Changing a nanobody against an Enterobacter kobei cytochrome, round by round

The target, a cytochrome from Enterobacter kobei (possibly one domain of it): MNFEEMISALTPHREEVSIKGFKFYARPMTVQEFGEFFYAGKSEKDRNDLMILNCIQNEAGEKVFTDIEQISKLYTTVRSQLAHAVTKASILSDESPDETEKN

The starting binder, a nanobody of 121 residues: QVQLVESGGGLVQAGGSLRLSCAASGFTFSNSLMWWYRQAPGKEREWVAAIIIRRGATWYADSVKGRFTISRDNAKNTVYLQMNSLKPEDTAVYYCNVWYYAGDSGLEEYWGQGTQVTVSA

Folding the sequences together gives this model.
Amino acid sequence: MNFEEMISALTPHREEVSIKGFKFYARPMTVQEFGEFFYAGKSEKDRNDLMILNCIQNEAGEKVFTDIEQISKLYTTVRSQLAHAVTKASILSDESPDETEKN
Amino acid sequence: QVQLVESGGGLVQAGGSLRLSCAASGFTFSNSLMWWYRQAPGKEREWVAAIIIRRGATWYADSVKGRFTISRDNAKNTVYLQMNSLKPEDTAVYYCNVWYYAGDSGLEEYWGQGTQVTVSA
């Protein structure tokens, strides 16, 4: 067993996406982020911007974008690809770092 | 073709209970994010509860925590909203909502037609 196999098994999965040769890593949204980003009345653009801002990381796990203005400079297709990686990591994974809220 | 069919609404006295059902078809149920919303007369539609179907993670609006429970039955492609300790302010049309994958094009949203819940004093 190598170190990378061990880390992958013991930490949350991130969705890797490559755009024009640049690699990005999408972490899953937390339960709080789902409630904040997916409420009625929020535009698709605003929701996507928040997902990108909070959840897109470099390989080391650091946020790539630090403000919305940086994201607004990207092509629309690039923003869509990054946002889709976040939702894919959040909805299709059997693993998540977020806690389940119970009543 | 995507379908969401809500049922289980009706008239109930305050303090009572109802269970709403949302039967889903036309998309991969396990790969979806599903919500219950509600809209009272003269008010904006608001989210109530949500579930990530694959892993069963749930969350609730503060106004319903401790009283409402969202759940799913993967064998029936159905999401439920168990509503206990109902109050007149819970009176609303309740909508099932889904974000689903239509192939490789990312998430798409679909709304059910809603079911009326009326809570009398």
């Amino acid at each position: 067993m190598n170190f990378e196999e061990m880390i992958s098994a013991l930490t949350p999965h991130r969705e890797e996406v490559s755009i024009k040769g640049f690699k990005f890593y999408a972490r899953p949204m937390t339960v709080q982020e789902f409630g904040e980003f997916f409420y009625a009345g929020k535009s698709e653009k605003d929701r996507n911007d928040l997902m990108i801002l909070n959840c897109i990381q470099n390989e080391a796990g650091e946020k790539v974008f630090t403000d919305i203005e940086q994201i607004s400079k990207l092509y629309t297709t690039v923003r869509s690809q990054l946002a889709h990686a976040v939702t894919k990591a959040s909805i299709l994974s059997d693993e998540s770092p977020d806690e389940t809220e119970k009543n | 073709q995507v379908q969401l069919v809500e049922s289980g609404g009706g008239l109930v006295q305050a303090g009572g209970s109802l269970r709403l059902s949302c039967a889903a078809s036309g998309f991969t149920f396990s790969n979806s994010l599903m919500w219950w919303y509600r809209q009272a007369p003269g008010k904006e539609r608001e989210w109530v509860a949500a579930i990530i179907i694959r892993r069963g993670a749930t969350w609730y609006a503060d106004s319903v925590k401790g009283r409402f429970t969202i759940s799913r039955d993967n064998a029936k492609n159905t999401v439920y909203l168990q509503m206990n300790s109902l109050k007149p302010e819970d009176t609303a049309v309740y909508y099932c909502n889904v974000w689903y994958y239509a192939g490789d094009s990312g998430l798409e949203e679909y709304w059910g037609q809603g079911t009326q819940v009326t809570v009398s004093a």

In the starting model, the nanobody meets a largely hydrophobic patch formed by target residues V31, F34, F38, T87, I91 and L92. Beside it runs an acidic stretch of the target that includes D94, D98 and E101. All three binder CDRs take part, along with some framework residues. Numbering is sequential along each chain, not by an antibody scheme, and every change is made on the binder, starting from the best design so far. All structures and outcomes here come from computation, and none has been measured.

1. The first round pairs L33H in CDR1 with L107I in CDR3, and the result is a large predicted loss. Binder L33 originally rests against target F34, F38 and I91, while binder L107 lies on target T87 and I91. The variant has no reliably modelled binding position. Histidine brings polarity to a greasy surface, and isoleucine branches closer to the backbone than leucine, so either could spoil the fit. Neither change is kept.

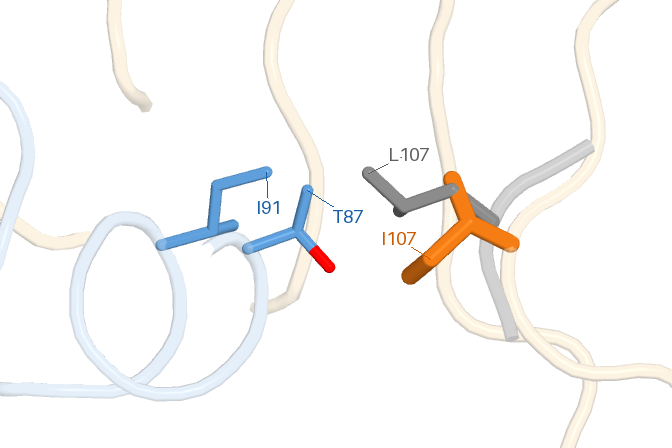
L107I beside target T87 and I91, with the variant laid onto the earlier design's pose, the old side chain in gray, the new one in orange and target residues in blue. Here and below, any dashes link polar atoms that lie close in one sampled model; the description keeps to bonds found in a majority of the models.

2. L107S, made alone, is computed to be strongly unfavorable. Again the model cannot place the binder with confidence. Serine is too short and polar to cover target T87 and I91 as leucine does, which suggests that the starting pose depends on this nonpolar contact. The starting design stays in place.

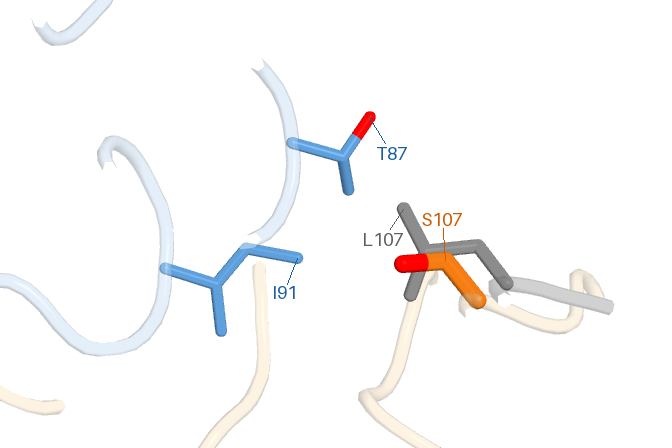
L107S with target T87 and I91.

3. T58D in CDR2 gives a predicted gain. Threonine hydrogen-bonds to the backbone of target E101, whereas aspartate makes no lasting contact with the target. The contacts do not explain the improvement, though they show that these bonds are dispensable in the model. The T58D variant becomes the best design so far.

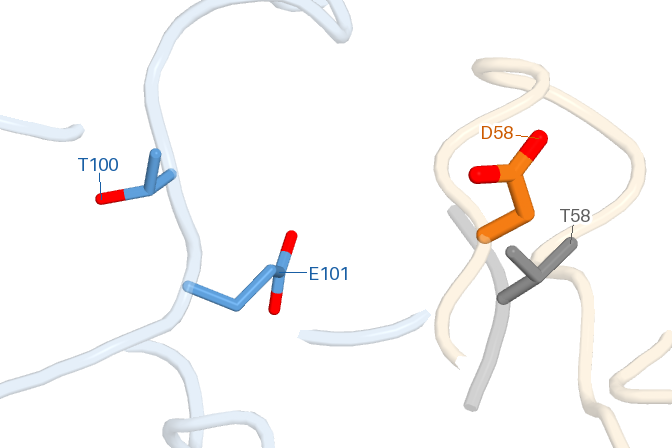
T58D with target T100 and E101.

4. With I52R, also in CDR2, comes a large predicted loss. Isoleucine sits against target F34 and I91, and with arginine in its place no dependable pose emerges. A long, charged side chain probably cannot be accommodated between these hydrophobic residues, even with acidic ones nearby. I52 is retained.

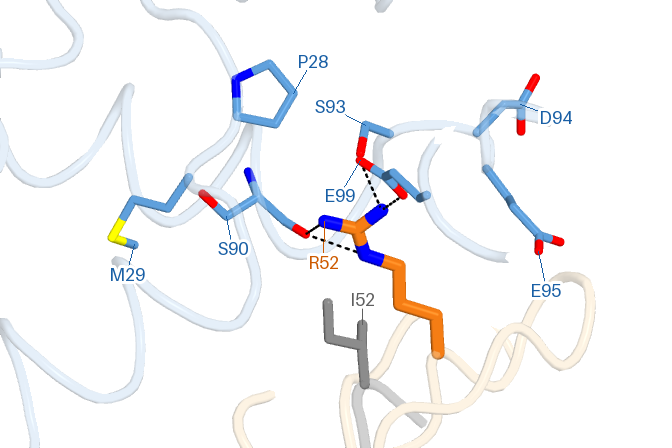
I52R with target residues including M29, S90, D94 and E95.

5. Y101L in CDR3 is computed to be highly unfavorable. In the best design so far, this tyrosine leans on target H84 and L92 and hydrogen-bonds to target T87. Leucine touches target K88 and L92 instead, and the binder shifts. The position seems to benefit from a broad ring with a polar tip, and leucine offers neither. The tyrosine stays.

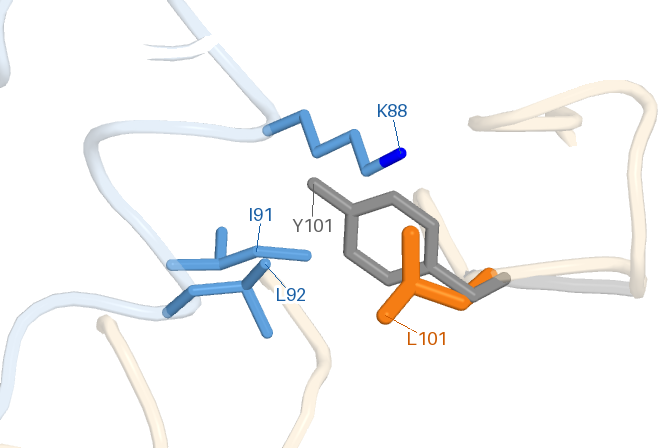
Y101L with target K88, I91 and L92, the old binder laid onto the new pose.

6. Together, W35E in CDR1 and G106N in CDR3 yield a predicted gain. Binder W35 lies against target F34 and F38, while the glutamate that replaces it contacts target Y39 and hydrogen-bonds to it. Position 106 has no stable contact before or after. The pose moves: binder A50 now meets target Y39, and binder W59 reaches target G35 and bonds to the backbone of target V31. Meanwhile binder W99 leaves target F38 and R47, and binder Y101 gives up its bond to target T87. Trading a bulky ring for a hydrogen-bond acceptor may allow a better seating, but the two changes are not tested apart. Both are carried forward.

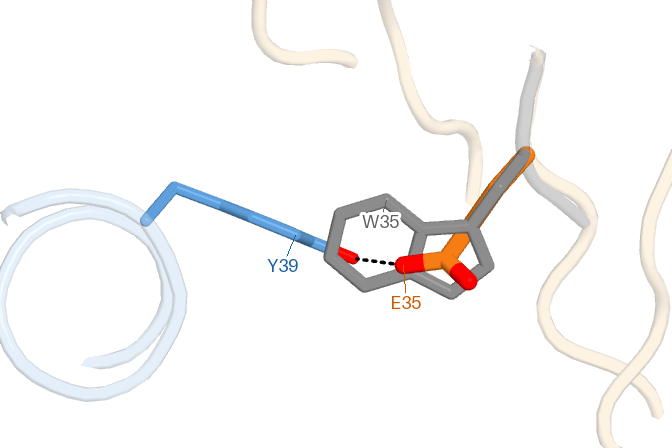
W35E with target Y39, the old binder laid onto the new pose.

7. R55G and A57F, both in CDR2, bring a large predicted loss. Binder R55 bonds to the backbone of target M29 and lies along target E95, and glycine does neither. Phenylalanine makes fuller contact with target V31 than alanine does. Elsewhere, binder S105 gains a backbone bond to target H84, but binder L33 and I52 come away from target I91, and binder R54 no longer rests on target L92. Removing the arginine may loosen this side of the interface, although the new ring could also contribute. The pair is dropped.

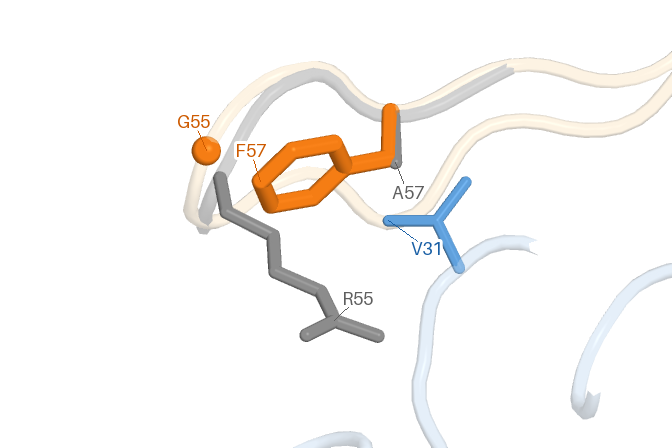
R55G and A57F with target V31, the old binder laid onto the new pose.

8. Combining W59Q in CDR2 with S105L in CDR3 is computed to be strongly unfavorable. Glutamine preserves the tryptophan's bond to the backbone of target V31 and its contacts with target V31, F34 and G35, but does not reach target Y39. Serine 105 only grazes target K88, and leucine there finds no steady partner. Binder L33, A50 and L107 pick up contacts, while binder R54 loses target S93, and binder Y101 loses target I91 and its bond to the backbone of target K88. Neither change is adopted.

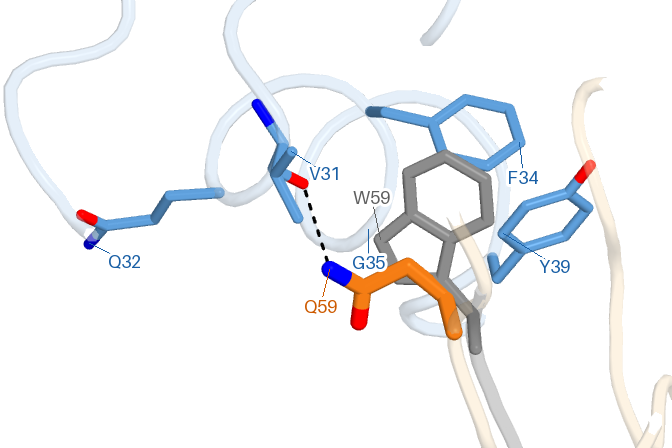
W59Q with target V31, F34, G35 and Y39.

9. S105L on its own leaves the prediction about the same. A glancing contact with target K88 becomes one with target H84, and binder Y101 again loses its bond to the backbone of target K88. Since this is tolerated, the loss in round 8 points to W59Q, probably because glutamine cannot replace the wide aromatic face of tryptophan. The best design so far is unchanged.

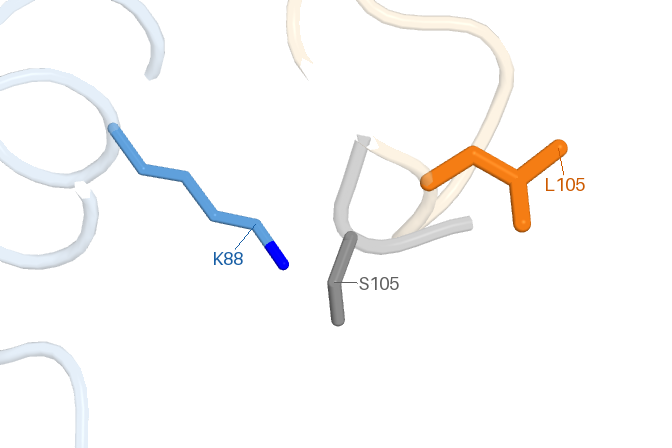
S105L with target K88.

10. N31G in CDR1 and A57S in CDR2 are computed to be roughly neutral as a pair. Binder N31 rests on target L92, while glycine merely brushes target I91 and L92. Serine, like alanine, only skims target V31. Unless the two effects cancel, the asparagine's contact appears to matter little. Neither change is taken up.

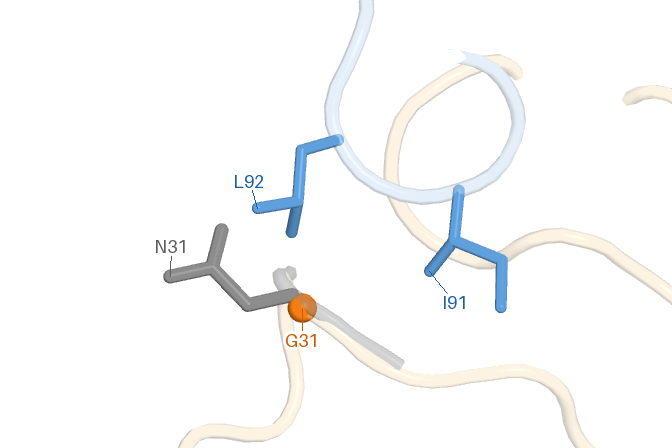
N31G with target I91 and L92.

11. For S105N, the predicted outcome is essentially unchanged. Asparagine turns the serine's faint contact with target K88 into a hydrogen bond. At the edge of an interface, such a bond may simply replace one to water and earn little. Serine remains.

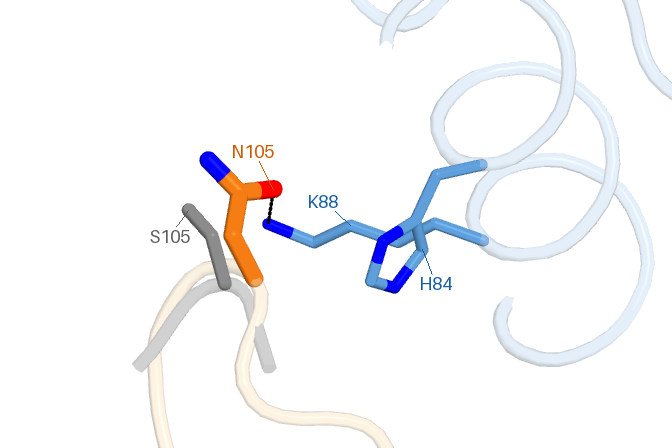
S105N with target H84 and K88.

12. A57D is computed to be favorable. Aspartate sits more firmly against target V31 than alanine does, and binder S105 gains a backbone hydrogen bond to target H84. Both of these also appear in round 7, so they do not guarantee a predicted gain. A modestly larger side chain may help when binder R55 is still present, but the contacts reveal no role for the charge. A57D joins the best design so far.

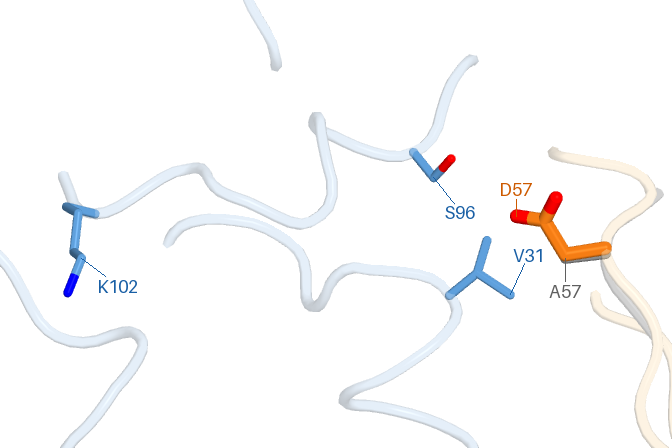
A57D with target V31, S96 and K102.

13. A50L in CDR2, together with S105L, produces a large predicted loss. Binder A50 contacts target Y39, whereas leucine meets target F34 and F38. Position 105 trades its backbone bond to target H84 for light contacts with target H84 and K88. Binder Y101 and L107 gain contacts, but binder I52 leaves target I91, and binder W59 loses both target F34 and its bond to target V31. Extra bulk at position 50 is the likelier cause, since S105L is neutral in round 9, though that test precedes A57D. Both changes are discarded.

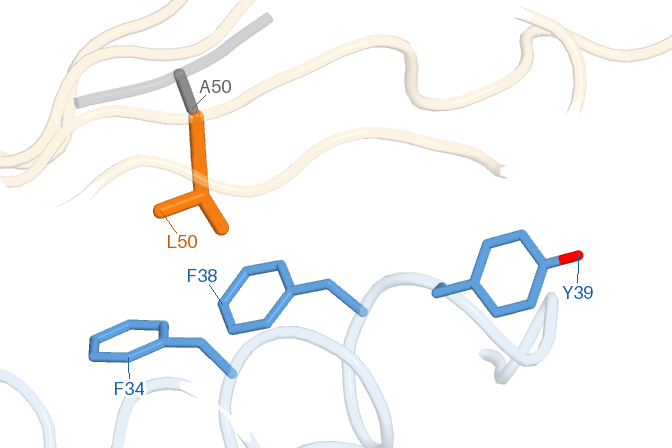
A50L with target F34, F38 and Y39.

14. N106L makes no appreciable difference to the prediction. Neither side chain holds a contact with the target, so this CDR3 position seems indifferent to the choice between a polar and a greasy residue. That hints, without proving it, that W35E matters more in round 6. N106 stays.

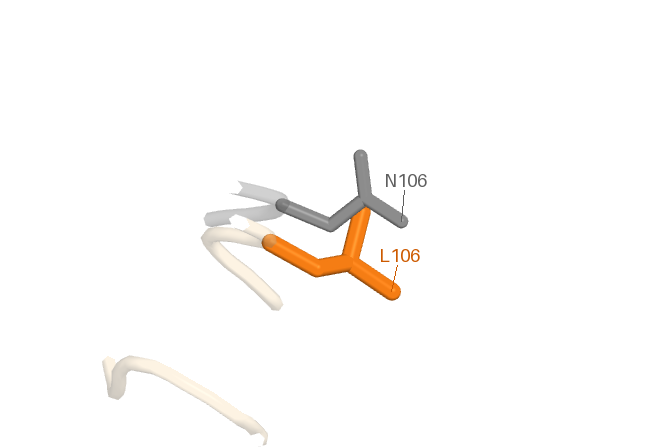
N106L, with no target residue close enough to be drawn.

15. R55N results in a large predicted loss. In the best design so far, the arginine hydrogen-bonds to the backbones of target M29 and S90 and lies along target S93, E95 and S96. Asparagine only just reaches target S90. Binder L107 gains target T87, but binder R54 loses its bond to the backbone of target L92 and its salt bridge with target D94, and binder Y101 loses target I91. Polarity without reach or charge is apparently insufficient, and R55 is kept.

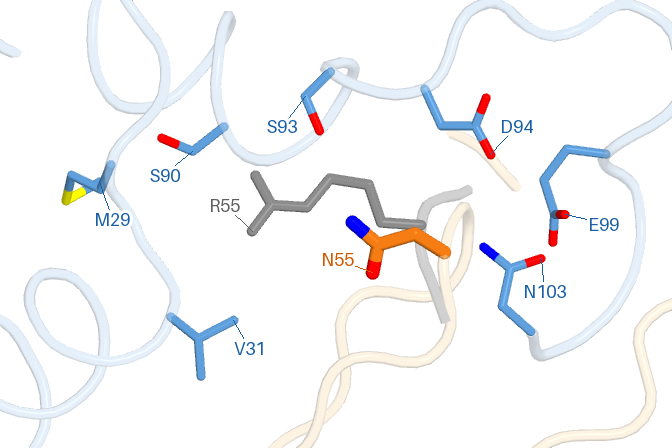
R55N with target residues including M29, S90, S93 and D94.

16. R55M is computed to be strongly unfavorable. Methionine keeps none of the arginine's contacts, and although binder L107 again meets target T87, binder D57 comes off target V31. Length alone does not seem to suffice either. Taken with the glycine and asparagine variants, this suggests a need for arginine's full combination of reach, hydrogen-bond donors and positive charge beside an acidic loop. The change is set aside.

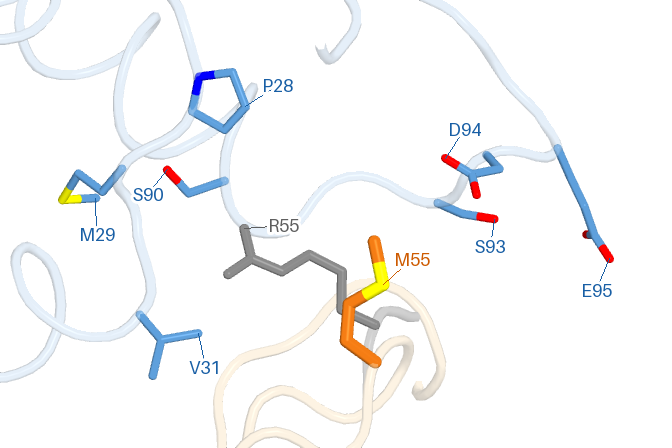
R55M with target residues including M29, S90, S93 and E95.

The overall best is the design from round 12, which carries W35E, A57D, T58D and G106N. It shows a large predicted gain over the start, and its interface is modelled with confidence.

The final sequence: QVQLVESGGGLVQAGGSLRLSCAASGFTFSNSLMEWYRQAPGKEREWVAAIIIRRGDDWYADSVKGRFTISRDNAKNTVYLQMNSLKPEDTAVYYCNVWYYAGDSNLEEYWGQGTQVTVSA

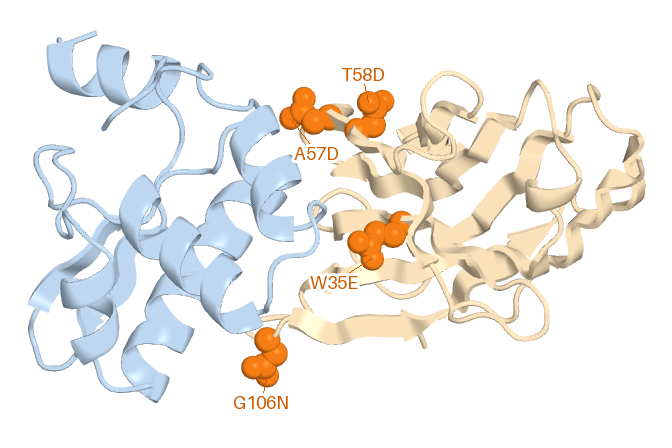
The whole final complex, with the target in pale blue, the binder in pale orange and the side chains that differ from the start as orange spheres.

Against this target, the predictions favor hydrophobic cover for the helical residues F34 and I91, supplied by binder L33 and I52. They favor large aromatics on either side: binder W59 across target V31, F34, G35 and Y39, and binder Y101 against target H84, K88 and I91. Target Y39 appears well served by a hydrogen-bonding glutamate at binder position 35 and a small residue at 50, with binder W47 alongside. At the acidic loop, binder R55 anchors to target backbone, and the untested binder R54 pairs with target D94. Aspartate is favored at binder positions 57 and 58, for reasons the contacts leave largely open.

The predictions weigh against putting arginine at binder position 52, shrinking the aromatics at 59 and 101, replacing R55 and, less certainly, enlarging A50. Leucine is the safer choice at 107, where serine is strongly disfavored in the starting design, although this residue is not among the final contacts. Binder positions 105 and 106, and probably 31, tolerate the substitutions tried but show no predicted gain from them in the later rounds.